Redesigning a nanobody against a Deinococcus phage terminase

A methionine on a helix, neighboured by a phenylalanine and a valine from a strand, marked the site where this nanobody met the large subunit of a Deinococcus phage terminase. All structures and effects here came from a structural model, so they are plausible predictions that remain untested.

Target sequence: MQFVDAAPRAARRIRYWDRAATEVTKDSPDPDWTVGVLMAIADDGLIYIEDVVRFRGGPLTVEQMILATAEMDHQTYGLNVTIGIEQDPGSAGKSDAANYVRLLSRFNVRVFPVSKAKVVRFGPFSAQAEGKNVRIKRADWNEAYLRTLEKFPTPGVHDDDVDATSGAYNALKDTPQPKPRAAAAQLGPGSLD

Starting nanobody: QVQLQESGGGLVQAGGSLRLSCAASGNTFRDIVMGWYRQAPGKEREFVAAIAGYGHARYADSVKGRFTISRDNAKNTVYLQMNSLKPEDTAVYYCASRLIKYWGQGTQVTVSS

Computed backbone of the complex, before any changes:
């Protein structure tokens, strides 16, 4: 893919998290990765992968690193970045996502349920990449990220970067753009917000 | 309970370097995200850096490339190496455990032009 130094600042932007809260242990030496993809879609439809955060740890570590990343992104973009939290099926998945909504309540957080197979979820993004509409911000995470995408699907190989990328793109396509509140207020009596 | 003691602050010329240290007491240091925040007079506290127990670090954009966070789990200590310091870095620097949950009294860093 084509590398760039920066995405346009005026873009729709999400930090999408595919979480895995399993520590490395002797009985589980290669657990899944937690991955947070920062993705932007510009007005011209070009897609930018701006950052990939990738780590392992137990639930407390994951929670704290997601919060640290949210503070980082907020210092850069304010509320103009959505924090996407993937919700696993079932009551445990709902409860886990609700805890993150509370933790991240001062940020622009949204929950995205997961219901489709990984290959189906990746289809929309892969079509954009084949159409040469994807740009990657030049950074030290690039080689590992692209290698993971190149190997998908491969049995026994981690695809957490693929899951987070698919989620980020699909969430951005489904997320309505926020309306400026000041513009709505200027319409006066009888206007719609 | 966690007690945190910062050290290493002081006065330094622009372009200079300082290394801050934070000694932590309490249990399970290895399992905890440690971080640094700073607060300049009249401003809100802002995030500087965080490090997970296994060494993965995140940085605010304003310090990326100039500051390095590290930890020594055997000594229960986290460090902030600050290079290429600017007057805008002048602040009280606070060590934090579990991010904002526990933090110390702070150490003053003053960068003169």
């Amino acid at each position: 893919m084509q590398f760039v130094d920066a995405a346009p600042r005026a873009a729709r932007r999400i930090r999408y998290w595919d979480r895995a809260a399993t520590e490395v242990t002797k009985d589980s030496p290669d657990p899944d990765w937690t991955v947070g993809v920062l993705m932007a879609i510009a007005d011209d439809g070009l897609i930018y992968i701006e950052d990939v955060v990738r780590f392992r740890g137990g639930p407390l570590t994951v929670e704290q690193m997601i919060l640290a990343t949210a503070e980082m992104d907020h210092q850069t973009y304010g509320l103009n970045v959505t924090i996407g939290i993937e919700q696993d099926p079932g009551s445990a998945g709902k409860s886990d996502a609700a805890n993150y909504v509370r933790l991240l309540s001062r940020f622009n957080v949204r929950v995205f349920p997961v219901s489709k197979a990984k290959v189906v979820r990746f289809g929309p993004f892969s079509a954009q990449a084949e159409g040469k509409n994807v740009r990657i911000k030049r950074a030290d995470w690039n080689e590992a990220y692209l290698r993971t995408l190149e190997k998908f699907p491969t049995p026994g190989v981690h695809d957490d970067d693929v899951d987070a990328t698919s989620g980020a793109y699909n969430a951005l396509k489904d997320t309505p753009q926020p309306k400026p509140r000041a513009a709505a207020a200027q319409l006066g009596p009888g206007s719609l917000d | 309970q966690v007690q945190l003691q910062e050290s290493g602050g002081g006065l330094v010329q622009a372009g200079g370097s300082l290394r801050l240290s934070c000694a932590a007491s309490g249990n399970t240091f290895r399992d905890i995200v440690m971080g640094w925040y700073r607060q300049a007079p009249g401003k809100e506290r802002e995030f500087v850096a965080a490090i997970a127990g296994y060494g993965h670090a995140r940085y605010a954009d304003s310090v990326k490339g100039r500051f390095t966070i590290s930890r020594d789990n055997a000594k229960n200590t986290v460090y902030l190496q600050m290079n290429s310091l600017k007057p805008e870095d002048t602040a009280v620097y606070y060590c934090a455990s579990r991010l904002i949950k526990y933090w110390g009294q702070g150490t003053q860093v003053t960068v003169s032009s």

Numbering is sequential along each chain, not an antibody scheme. The methionine was target M65, initially touched by binder V33 in CDR1 and A52 and R58 in CDR2. Each mutant was made from the best design so far, called the template.

The first mutant combined D31->T, R58->K, R98->S and L99->W. Binder D31 had lain near the like-charged target E23, and R58 had formed a salt bridge with target D51. In CDR3, R98 had touched target L60 and Q64, and L99 target Q64, L67 and A68. Predicted affinity was lower. The model could not place the binder reliably, and no single replacement could be blamed.

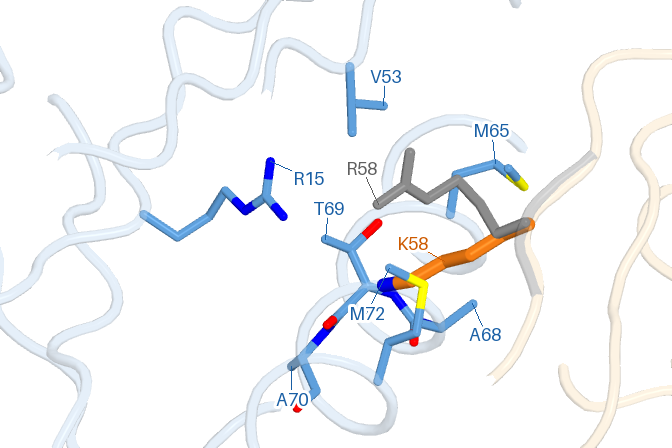
R58->K overlaid on the template complex near target R15, V53, M65 and M72, with the old side chain gray, the new one orange and the target blue. Only one of the repeated predictions is pictured each time, with dashes for its possible hydrogen bonds; the text follows the consensus of the predictions, so the two can differ.

Next came D31->S, I32->M, A50->H and R98->T. Binder I32 and A50 had only grazed target Q64 and A68, respectively, while R98 had a backbone hydrogen bond to Q64. This set lowered predicted affinity and left the binding arrangement uncertain. Histidine may have been too bulky beside the helix, but it was never tried alone.

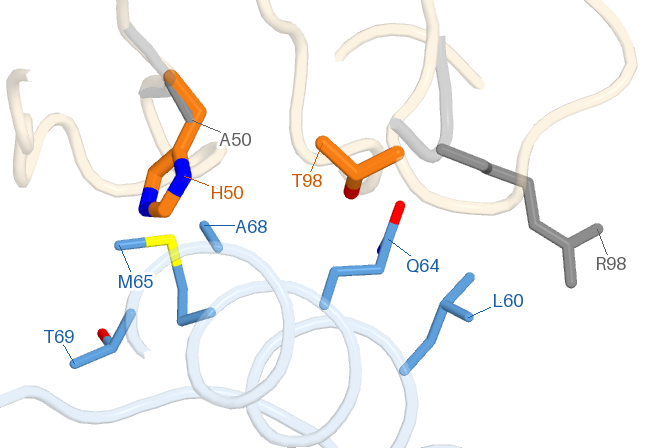
R98->T and A50->H overlaid on the template complex near target L60, Q64, M65 and A68.

L99->H changed just the leucine lying against target Q64, L67 and A68. The mutant had lower predicted affinity, and no dependable complex emerged. Presumably the starting design relied on that nonpolar contact with the helix.

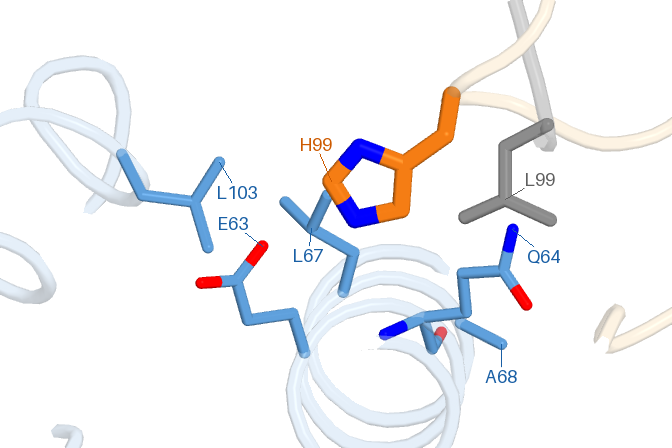
L99->H beside target Q64, L67 and A68.

In CDR2, H56->Y replaced a histidine that touched only target F55. Predicted affinity was higher, and this became the template. The tyrosine lay across target V53, R54, F55 and M65, its larger ring probably covering the patch between strand and helix more fully. Binder Y54 also gained a hydrogen bond to the backbone of target R56, and V33 a backbone hydrogen bond to target Q64, although A52 lost contact with M65.

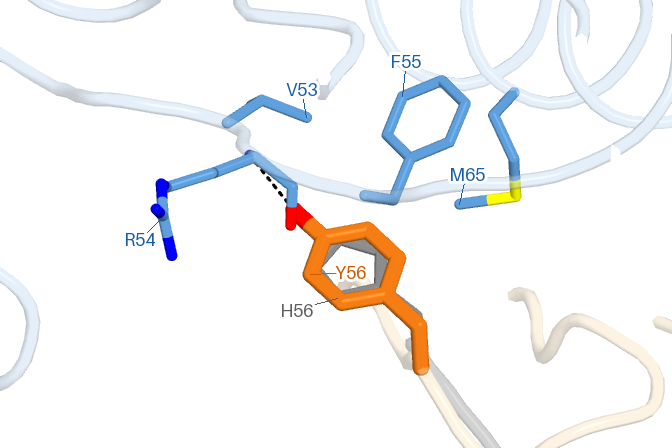
H56->Y beside target V53, R54, F55 and M65.

Y56->H was then paired with I100->T, which replaced a CDR3 isoleucine resting on target L67. Together they gave lower predicted affinity. Histidine again reached only F55, threonine found no lasting partner, and binder Y54 lost its hydrogen bond. Reduced packing at either position could have been responsible.

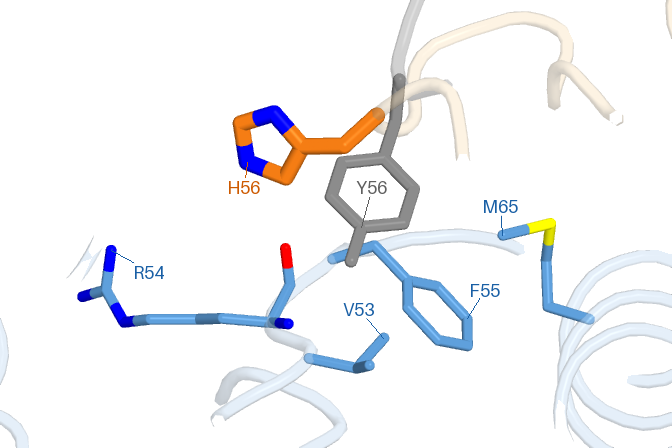
Y56->H with target V53, R54, F55 and M65.

Y56->S put a small polar residue in place of the ring spanning target V53 to F55 and M65. Predicted affinity was far lower, with no reliable placement of the binder. Serine retained a hydroxyl, so the likely loss was the ring's surface and reach.

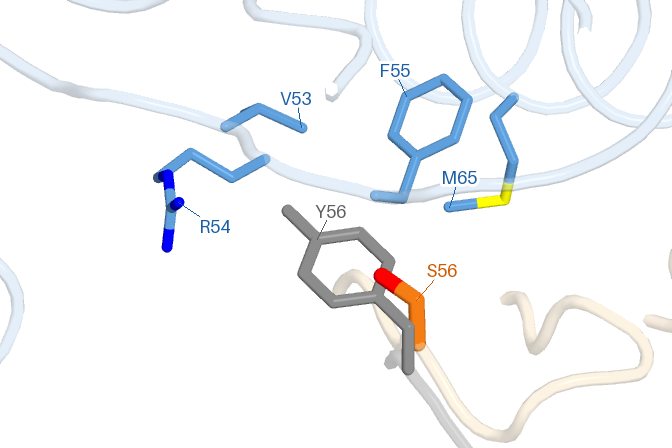
Y56->S near target V53, R54, F55 and M65.

Y54->R changed the CDR2 tyrosine that leaned on target R56 and bonded to its backbone. Predicted affinity was about the same, so the template stayed. The arginine merely brushed target E23 and V24, suggesting that the tyrosine's contacts were dispensable.

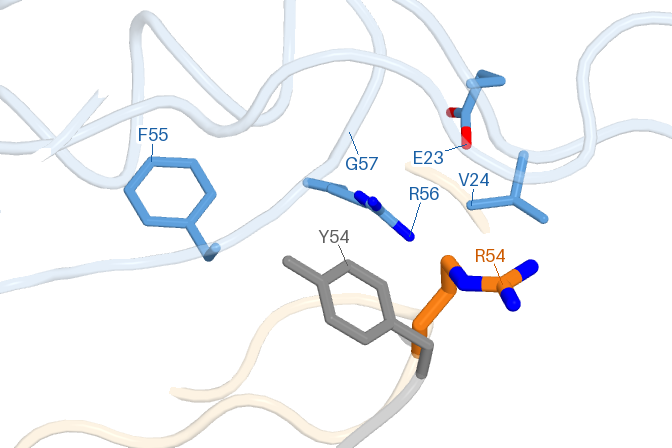
Y54->R among target E23, V24, F55 and R56.

Y54->Q replaced the same tyrosine beside target R56. This time predicted affinity was higher, and the replacement was kept. Glutamine preserved the hydrogen bond without the ring's packing. A slimmer polar residue may have suited this loop, though the contacts alone did not explain the gain.

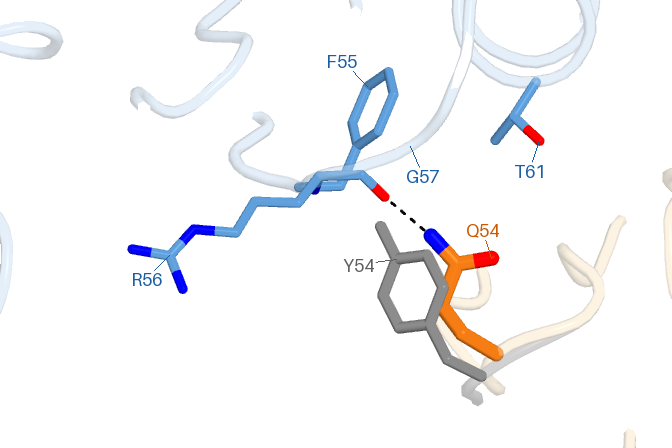
Y54->Q near target F55, R56, G57 and T61.

Another mutant carried D31->E, V33->I, Y56->H and R58->Y. Binder D31 had made little contact, but V33 had sat against target T61, Q64 and M65, Y56 had covered the F55 patch and bonded to the backbone of target R54, and R58 had paired with target D51. The outcome was much lower predicted affinity and no trustworthy complex. Losing both the tyrosine at 56 and the salt bridge was a plausible cause.

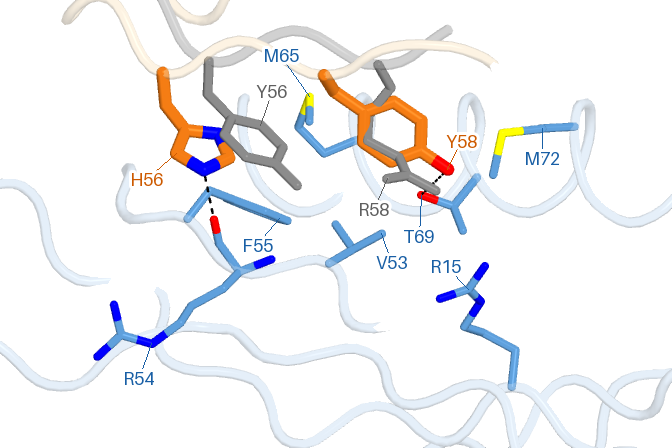
R58->Y and Y56->H near target R15, V53, F55, M65 and M72.

Y59->D altered a CDR2 residue that only skimmed target M72. Predicted affinity came out higher, giving a new template. The aspartate was just as peripheral, and binder R58 lost its contact with target M65, so the interface offered no clear explanation.

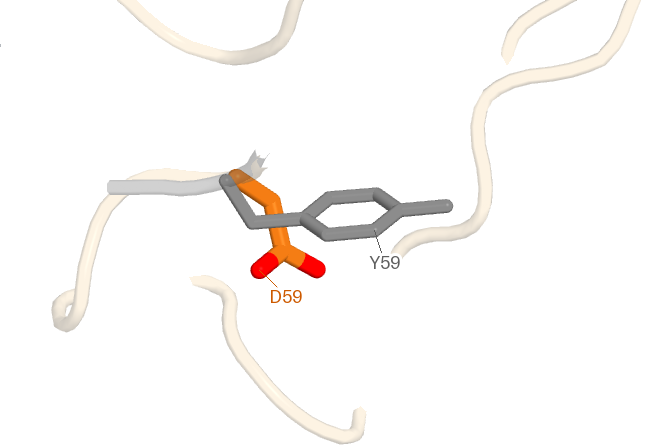
Y59->D, with no target residue close enough to draw.

I32->N and R98->D both lay near target Q64, which the isoleucine had grazed and the arginine had pressed against. The pair gave higher predicted affinity and was carried forward. Neither new side chain made much contact, but binder D31 gained a backbone hydrogen bond to target T61. The loops may have settled more comfortably against the helix, through either replacement or both.

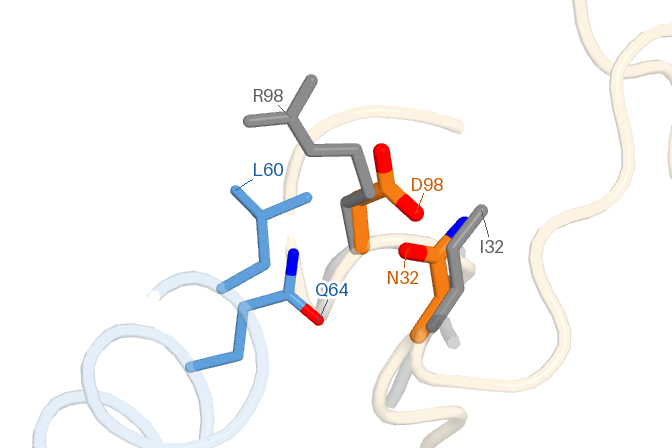
R98->D and I32->N beside target L60 and Q64.

A52->I, Q54->D, D98->G and L99->H were made together. Binder A52 had been touching target M65 again, Q54 had bonded to the backbone of target R56, D98 had brushed target Q64, and L99 had lain along the helix. With higher predicted affinity, this mutant became the template. I52 reached target F55, T61 and M65, plausibly filling space that alanine left empty. H99 added target E71 to the leucine's contacts, while D54 and G98 hardly touched the target. Binder N32 gained a hydrogen bond to target Q64, and R58 one to the backbone of target V52, although binder Y37 and I100 lost some packing. Since L99->H alone had hurt the starting design, its effect either depended on its neighbours or was outweighed here.

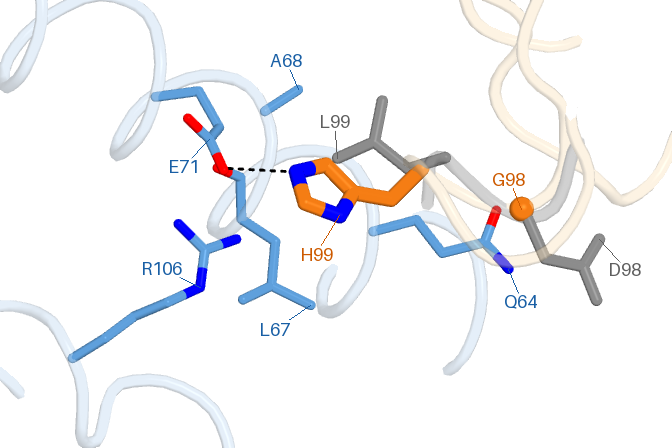
L99->H and D98->G near target Q64, L67, A68 and E71.

I52->A, D59->Y, G98->R and H99->L restored starting residues. Binder I52 had touched target F55, T61 and M65, and H99 the helix from Q64 to E71, whereas D59 and G98 had been marginal. Predicted affinity fell far below the template's. Alanine retained only M65 and leucine only A68, and the new hydrogen bonds from binder N32 and R58 disappeared. Renewed contact between R98 and target Q64 apparently could not compensate.

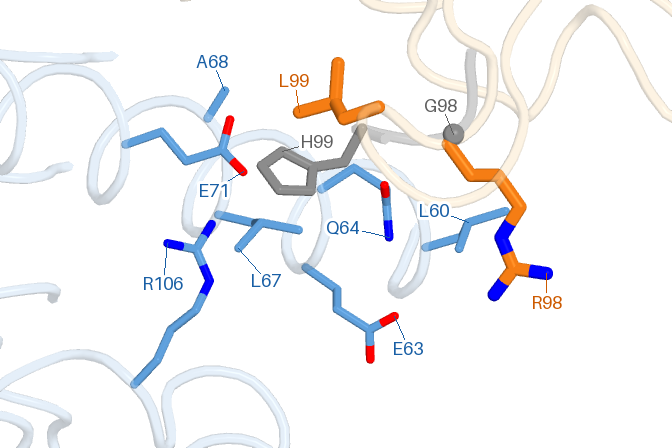
H99->L and G98->R near target L60, Q64, L67, A68 and E71.

V33->T and G98->S added hydroxyls where valine had rested on target T61, Q64 and M65 and glycine had scarcely reached Q64. Predicted affinity was much lower. Both new residues hydrogen-bonded to Q64, but T33 no longer packed against T61 or M65. Binder R58 also lost its bond to target V52, and H99 its contact with target E71. Polar groups must shed water to pair up, so the added bonds probably did not repay the lost packing.

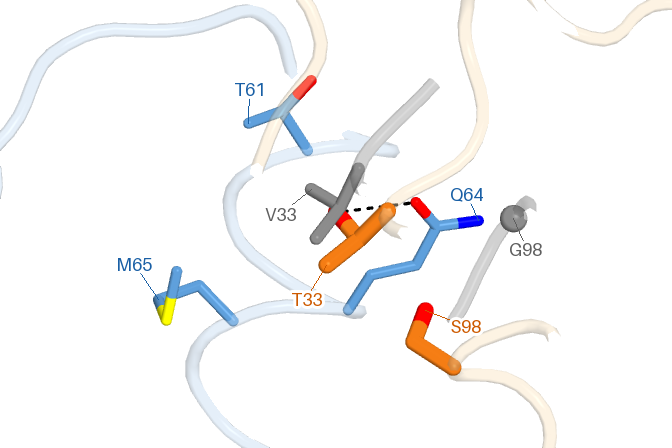
V33->T and G98->S beside target T61, Q64 and M65.

Y56->L with R58->N replaced the ring on the target's F55 patch and the arginine paired with target D51. Far lower predicted affinity followed, and the model found no convincing arrangement. Leucine probably lacked the tyrosine's reach, and asparagine could not form a salt bridge, but their shares of the loss were not separable.

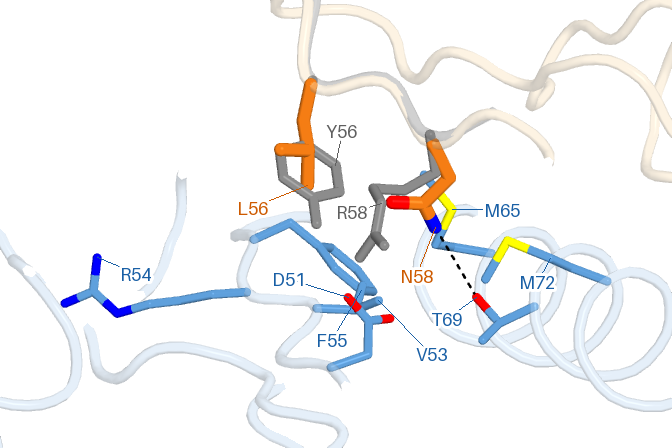
R58->N and Y56->L near target D51, V53, R54, F55 and M65.

R58->K was then tried alone. Besides pairing with target D51, the arginine had bonded to the V52 backbone, touched M65 and M72, and sat near the like-charged R15. Predicted affinity was essentially unchanged, and the template kept arginine. Lysine maintained the salt bridge and lay against target V53 and M72, suggesting that a long, positive side chain was what mattered.

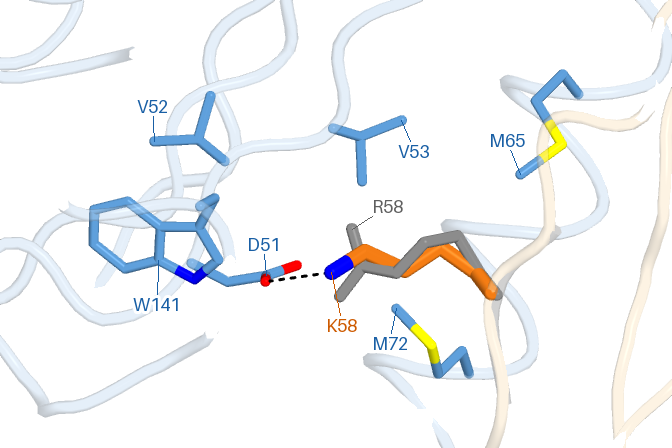
R58->K among target D51, V52, V53, M65 and M72.

H99->V replaced the histidine touching target Q64, L67, A68 and E71. It made little difference to predicted affinity and was not adopted. Valine kept all those contacts except E71, so reaching that glutamate was probably not essential.

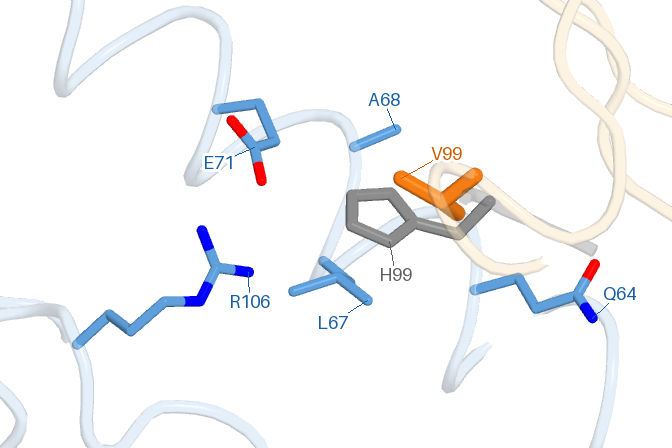
H99->V beside target Q64, L67, A68 and E71.

The best design was therefore the template carrying I32->N, A52->I, Y54->D, H56->Y, Y59->D, R98->G and L99->H. Its predicted affinity was far higher than the starting nanobody's, and its interface was modelled with confidence.

Final nanobody: QVQLQESGGGLVQAGGSLRLSCAASGNTFRDNVMGWYRQAPGKEREFVAAIIGDGYARDADSVKGRFTISRDNAKNTVYLQMNSLKPEDTAVYYCASGHIKYWGQGTQVTVSS

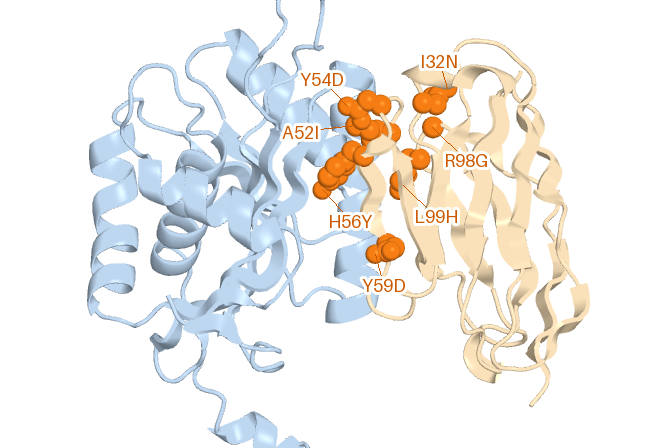
The final complex, with the target pale blue, the binder pale orange and the side chains that differ from the start as orange spheres.

Overall, the predictions favored covering target M65 and F55 with nonpolar surface. Tyrosine at binder position 56 had the clearest support, while valine at 33 and isoleucine at 52 were supported only by combined replacements. Position 58 suited arginine or lysine, facing target D51. In the final design, position 99 accepted histidine or valine along the helix, and asparagine at 32 supplied a hydrogen bond to target Q64. Binder framework residues extended the interface, with F47 on target M72 and D61 paired with target K137. Positions 54, 59 and 98 did well with smaller residues than they started with, usually polar ones or glycine. The predictions argued against shrinking Y56, and against combinations that removed the positive charge at 58 or traded packing near target M65 for extra hydrogen bonds.